Designing a nanobody against a bacterial kinase

A tryptophan sits in a loop at this site on a bacterial kinase, in a surface that mixes oily patches with charged side chains. The binder is a nanobody with three binding loops, CDR1 to CDR3. All complexes here are computer models, and every outcome is a prediction drawn from them, not a measurement.

Target sequence, possibly one domain of the kinase: MADTAAPRFVPVADHALLVEFGTVIDDAVTDRVHALDRTLAAAPFAGLRETVPAFVNLLIDFDPLATDHATVEAAVRDRLARPAIAARPAATHVVEVCYDAELAPDLGAVAEQTGLTTDGVIAAHLSGRYRVGMFGFAPGYAYMSGTPAEIRLPRKTAPVRGVPAGQVIIAGAQCIVTTLEMPAGWWRIGRSPTRILRDDPDRPFLFDAGDIVTMRRIDRAAYDRAMAAHHG

Starting nanobody: EVQLVESGGGLVQAGGSLRLSCAASGSISDDNLMRWYRQAPGKQRELVASILGPRLIDYVDSVKGRFTISRDNAENTLYLQMNSLKPEDTAVYYCWDRDLIIDLGEYWGQGTQVTVSS

The predicted pose of the binder on its target:
Amino acid sequence: MADTAAPRFVPVADHALLVEFGTVIDDAVTDRVHALDRTLAAAPFAGLRETVPAFVNLLIDFDPLATDHATVEAAVRDRLARPAIAARPAATHVVEVCYDAELAPDLGAVAEQTGLTTDGVIAAHLSGRYRVGMFGFAPGYAYMSGTPAEIRLPRKTAPVRGVPAGQVIIAGAQCIVTTLEMPAGWWRIGRSPTRILRDDPDRPFLFDAGDIVTMRRIDRAAYDRAMAAHHG
Amino acid sequence: EVQLVESGGGLVQAGGSLRLSCAASGSISDDNLMRWYRQAPGKQRELVASILGPRLIDYVDSVKGRFTISRDNAENTLYLQMNSLKPEDTAVYYCWDRDLIIDLGEYWGQGTQVTVSS
């Protein structure tokens, strides 16, 4: 049972403070980030503008005419001393993934750099228990932790343009299923037909923070059928 | 580990312009916090500009309206467009990246010299 260490406070400009809870991505640390974010939403301090949660830190943007870093730090310490606001229960999702070579341009490179076969990379990826830790700026762009250690690589040295929506990409301990066509420097190991962006205004995204995701392999024929079904 | 390499510095007359580039060895995205810092001779390193996401852009007061930070994620490059340069802008300019997603590292470039003559 590890003690909860006091966070590190890092000024980032005259108008932002980064609150760091750890140096390793870990569910308990991410829970602390989300708990602080919920507490600040419920009990904002004077000058708070917005927050940007990440896996182990919370970026706090504030009005430098209303407050300053020292005051914001004190306000954060006060909120951390309060009882945590309960998160909603996590849902569990299954994401279908096709790993065929045409849909997985980097699978061979990942195998080579990790010392695995391509089947070994696929098996490792399927064995992961992924947790949605944060959302990026793109809609529904869920950063999931839990990529198995044997397939963890740093980001690619150069990004690739035009990475399509539905691309399954990994880097470090993270995995994403992309939601838009965009450039990316993560390793493209498969494609998913699972619909993350929904036409439901009450629930526009499949995932919420804290949700659990597992992967299930499908073949190319199943992938093609699922993609065709999206149109009707 | 990310490596950052700055370029585009040099000697320029007051009122002139320069565009600094920072090439990253690992991918960058809207979800990376990136900055430019500068250090004039005998002074502390100071923040010049920050960018996070499409809209979280900020500048130190002394450069507002003259400098523009931008990022091209497809080219893995951060930029600083510096217009209406003043002798007071003379400094070594450093690129900075805080990886908030993968390895949680803080990375600095080696810097590029900007010299503004009167």

Numbering runs sequentially along each chain, without an antibody scheme. Each mutant adds two swaps to the best design so far and is compared with it.

1. Q: What happens with D30E in CDR1 and S50R in CDR2? A: A large predicted loss. Binder Asp30 originally rests against target Phe137, and Ser50 just grazes target Val12. The mutant has no reliable placement, so its contacts cannot be read. A long, charged arginine may fit poorly beside valine, but neither swap is tested alone.

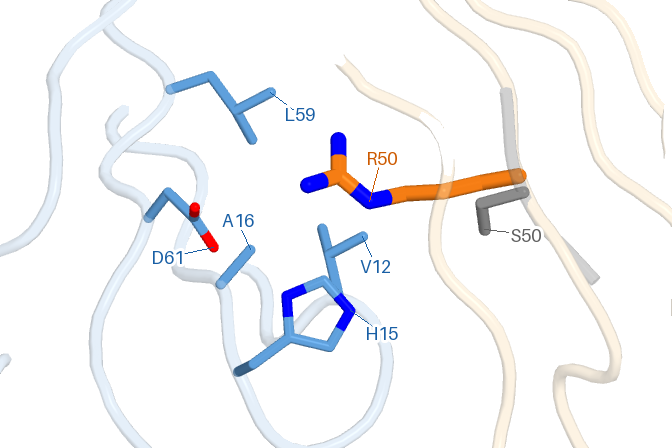
S50R near target Val12, His15 and Leu59, with the old side chain gray, the new one orange and target residues blue. The close-ups each come from a single predicted structure, whose polar contacts are dashed; a bond that most other predictions lack is treated as absent in the text.

2. Q: How do L33F and R35P, both in CDR1, fare? A: They bring a large predicted loss. Binder Leu33 and Arg35 both lie against target Val12 beforehand, and the model cannot dock the mutant with confidence. Phenylalanine could crowd that spot, while proline, lacking a backbone NH, could disturb the nanobody's fold.

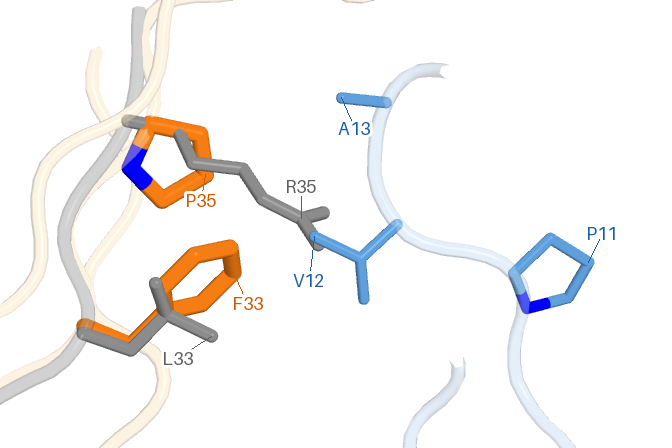
L33F and R35P beside target Pro11, Val12 and Ala13.

3. Q: What follows from D31G in CDR1 and I102G in CDR3? A: The predicted loss is large, and the binding position becomes uncertain. Binder Asp31 normally hydrogen-bonds to target Tyr143 and the backbone of Phe137, while Ile102 nestles against target Arg155, Ala171 and Trp186. Glycine has no side chain, so the pair probably removes both a polar anchor and an oily one.

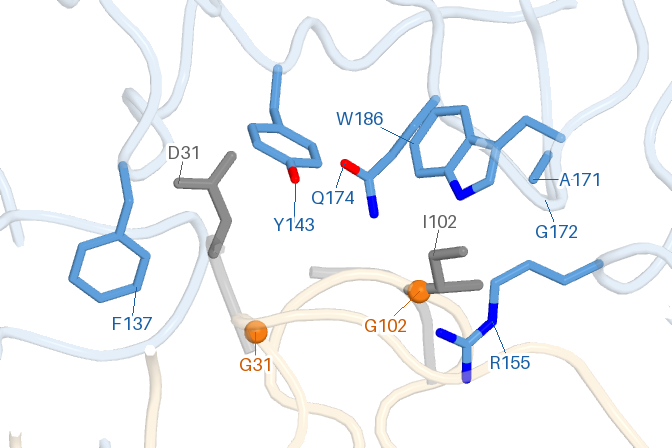
D31G and I102G with target Phe137, Tyr143, Arg155 and Trp186.

4. Q: What about P54G in CDR2 with L100R in CDR3? A: The prediction is essentially unchanged, and the starting design stays. Binder Gly54 gives up proline's contact with target Phe137. Arg100, like the leucine it replaces, only skims the target around Asn57. Elsewhere, binder Leu56 meets target Asp61 and binder Lys64 pairs with target Asp14, which may offset the missing contact.

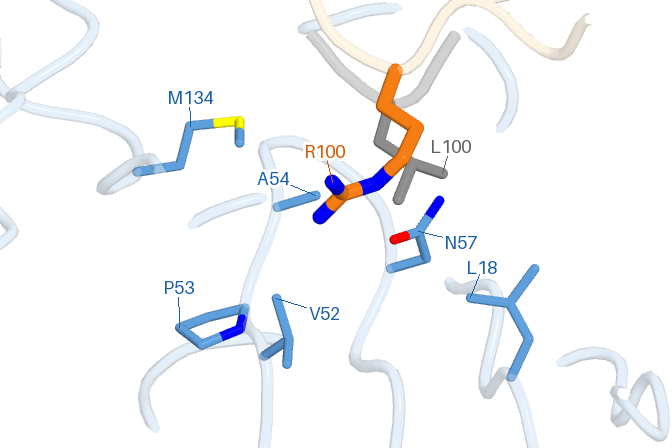
L100R near target Leu18, Ala54, Asn57 and Met134.

5. Q: How does D31G do alongside G53F in CDR2? A: Here the result is a large predicted loss. No trustworthy complex emerges. The side chain that bonds binder Asp31 to target Phe137 and Tyr143 is gone, and a ring replaces Gly53, which only brushes target Phe137. Having D31G in two such mutants casts suspicion on it, though crowding at position 53 could also contribute.

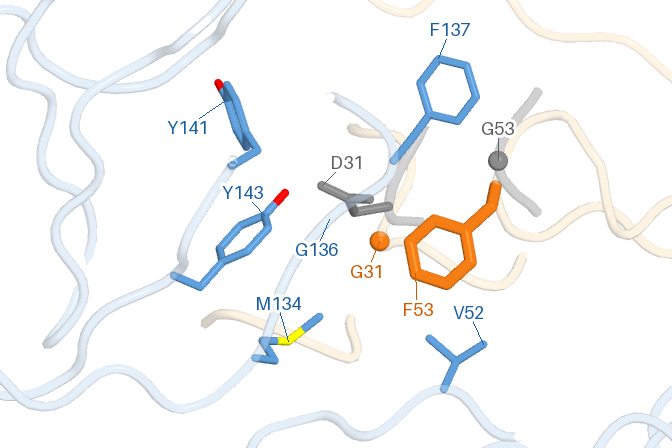
D31G and G53F near target Gly136, Phe137 and Tyr143.

6. Q: What do D31E in CDR1 and P54L in CDR2 do? A: They give a predicted loss. Binder Glu31 keeps aspartate's hydrogen bonds to target Tyr143 and Phe137, but Leu54 loses proline's contact with Phe137. Binder Asn32 gains a hydrogen bond to target Arg155, while the backbone of binder Ile101 loses one to target Gln174. The longer acid may nudge neighboring loops, although P54L could share the responsibility.

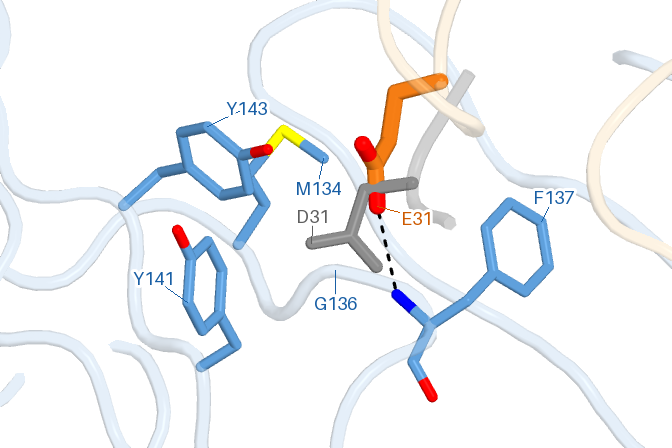
D31E with target Gly136, Phe137 and Tyr143.

7. Q: What comes of S27Y in CDR1 and L52M in CDR2? A: A predicted gain, making this the best design so far. Binder Tyr27 keeps serine's backbone hydrogen bonds to target Arg155 and Lys156. It also reaches target Pro159, Ala184 and Trp186, and hydrogen-bonds to the backbone of Pro183. Met52 covers target Leu59 and Phe137, just as leucine does. Binder Ser29 gains a hydrogen bond to target Tyr143, while binder Asp30 leaves Phe137. The ring's broader coverage is the likelier explanation, though both swaps are carried forward together.

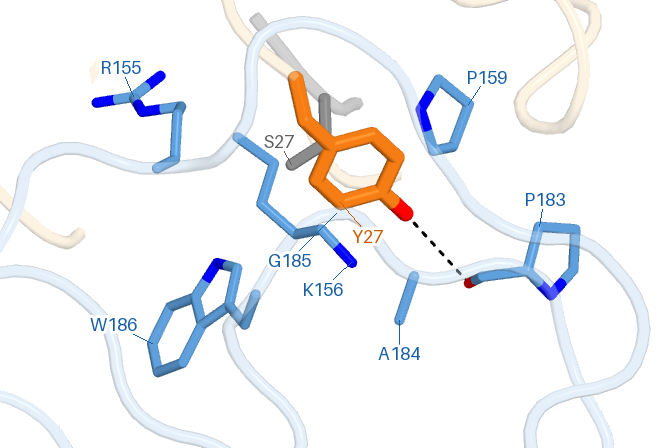
S27Y among target Arg155, Pro159, Pro183 and Trp186.

8. Q: How does the design respond to G26Y in CDR1 and D99N in CDR3? A: With a large predicted loss. Binder Tyr26 leans on target Arg155, which glycine only grazes. Neutral Asn99, however, cannot keep aspartate's salt bridge to that arginine, and binder Ser29 loses its bond to target Tyr143. The missing charge pair plausibly outweighs the added packing.

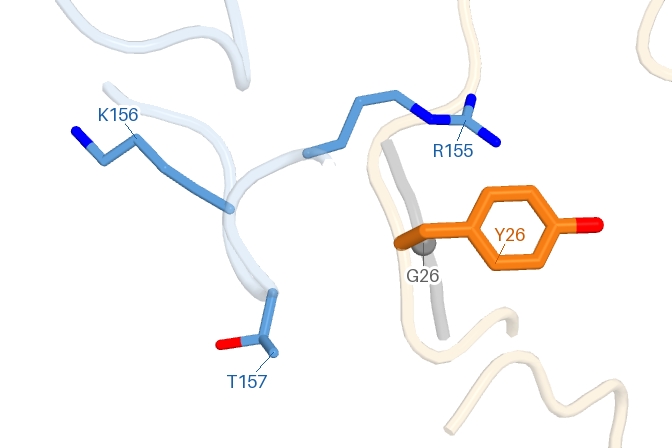
G26Y beside target Arg155, Lys156 and Thr157.

9. Q: What is the effect of Y27S in CDR1 with L104Y in CDR3? A: The pair yields a predicted loss. Binder Ser27 retains a backbone bond to target Arg155 and contact with Gly185, but lacks tyrosine's other interactions. Binder Leu104 covers target Thr23, Val24, Ile25 and Val56, whereas Tyr104 reaches only Thr23 and Val56. The bond from binder Ser29 to target Tyr143 also goes. Thinner packing at either position could account for the result.

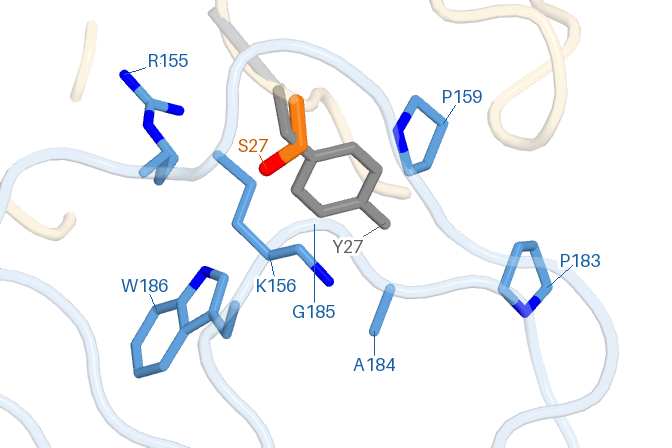
Y27S with target Arg155, Pro159, Gly185 and Trp186.

10. Q: And G53W in CDR2 with L104S in CDR3? A: The models predict a large loss and leave the docking unresolved. Tryptophan adds considerable bulk where binder Gly53 skirts target Phe137. Small, polar serine seems a poor substitute for Leu104 against target Val24, Ile25 and Val56. Either could be the cause.

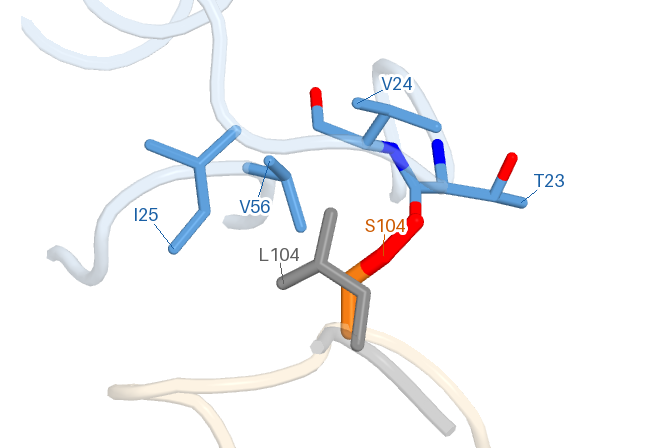
L104S by target Thr23, Val24, Ile25 and Val56.

11. Q: How do S50G in CDR2 and R98Y in CDR3 turn out? A: They produce a predicted gain, and both enter the best design so far. Binder Tyr98 trades arginine's salt bridge with target Glu20 for hydrogen bonds to Glu20 and Asn57, plus packing against Leu18. Binder Leu100 settles onto target Leu18 and Asn57, and binder Glu106 pairs with target Arg8. Gly50 drops serine's faint contact with target Val12 and Ala13. Tyrosine probably suits this mixed oily and polar patch, but S50G may help too.

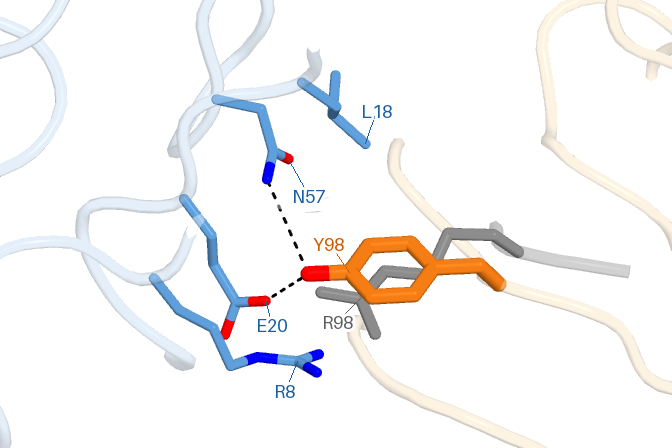
R98Y with target Arg8, Leu18, Glu20 and Asn57.

12. Q: What results from D99N and I102M, both in CDR3? A: A large loss is predicted. Binder Asn99 forfeits the salt bridge to target Arg155. Met102 still touches target Ala171 and Trp186 but, unlike isoleucine, misses Arg155. Binder Tyr27 shifts onto target Trp186, losing its backbone bonds to Arg155 and Lys156 and its contact with Pro159. Both D99N mutants fare poorly, suggesting that the negative charge helps secure this region.

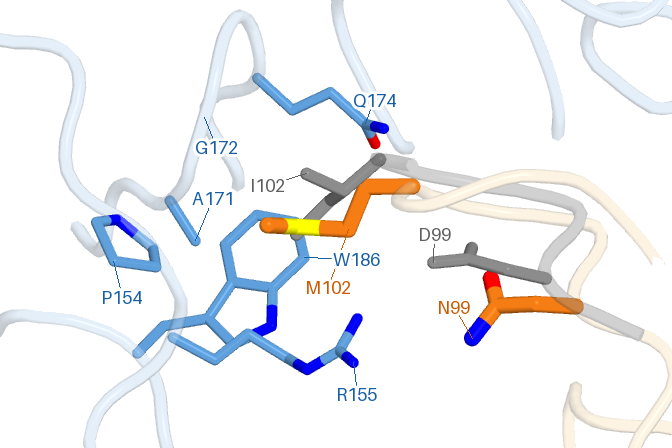
D99N and I102M near target Arg155, Ala171 and Trp186.

13. Q: What does Y27S in CDR1 do with L100S in CDR3? A: This combination shows a predicted loss. Binder Ser27 loses contact with target Pro159 and Ala184 and the backbone bond to Lys156. Ser100 only skims the surface, giving up leucine's packing on target Leu18 and Asn57. Binder Ser29 and Leu56 release target Tyr143 and Phe137, respectively, while binder Asn76 gains a bond to the target's Thr157 backbone. The result again fits a useful role for Tyr27, without isolating it.

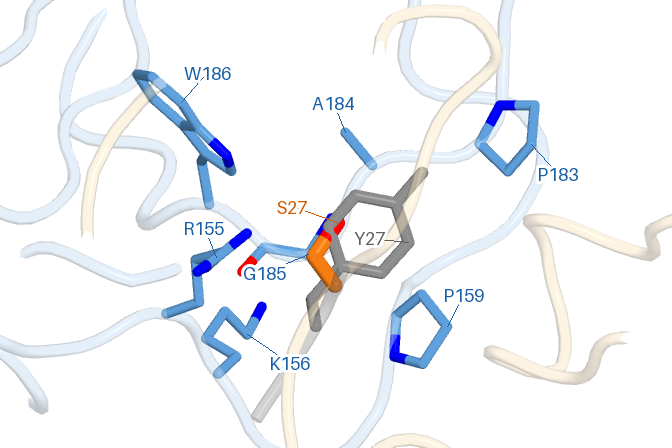
Y27S near target Lys156, Pro159, Ala184 and Gly185.

14. Q: How do I28R in CDR1 and L56Q in CDR2 perform? A: The outcome is a large predicted loss, with no dependable binding arrangement. Binder Ile28 lightly touches target Arg155, so an arginine there might be repelled. Binder Leu56 fits against target Val12, His15, Leu59 and Phe137, a mostly oily patch that probably suits glutamine less well.

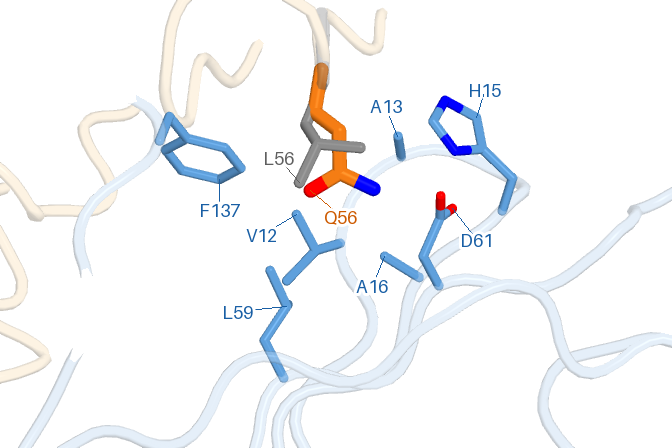
L56Q, overlaid on the earlier design's pose, near target Val12, His15, Leu59 and Phe137.

The best design overall is mutant 11, carrying S27Y, S50G, L52M and R98Y. It shows a large predicted gain over the start, with a confidently modeled interface.

Final nanobody: EVQLVESGGGLVQAGGSLRLSCAASGYISDDNLMRWYRQAPGKQRELVAGIMGPRLIDYVDSVKGRFTISRDNAENTLYLQMNSLKPEDTAVYYCWDYDLIIDLGEYWGQGTQVTVSS

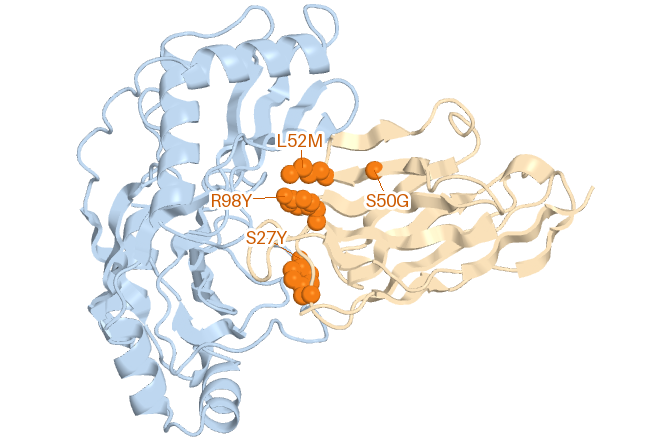
The whole final complex, with the target pale blue, the binder pale orange and side chains that differ from the start as orange spheres.

What does this target want? Since every swap comes with a partner, preferences at single positions remain inferences. The predictions favor tyrosine at binder position 27, against the target's Pro159 and Ala184, and at 98, combining packing on target Leu18 with hydrogen bonds to Glu20 and Asn57. They also favor binder Asp99 opposite target Arg155, and Asp31 beside target Tyr143 and the Phe137 backbone.

Nonpolar binder side chains carry much of the rest: Met52 and Leu56 on target Val12, Leu59 and Phe137, Ile101 and Ile102 against target Trp186, and Leu104 on target Val24, Ile25 and Val56. The models suggest keeping binder positions 50 and 53 small and leaving Leu33 and Arg35 alone. They argue against neutralizing Asp99, placing arginine at 28, or replacing the anchors at 31, 56, 102 and 104 with glycine or neutral polar residues.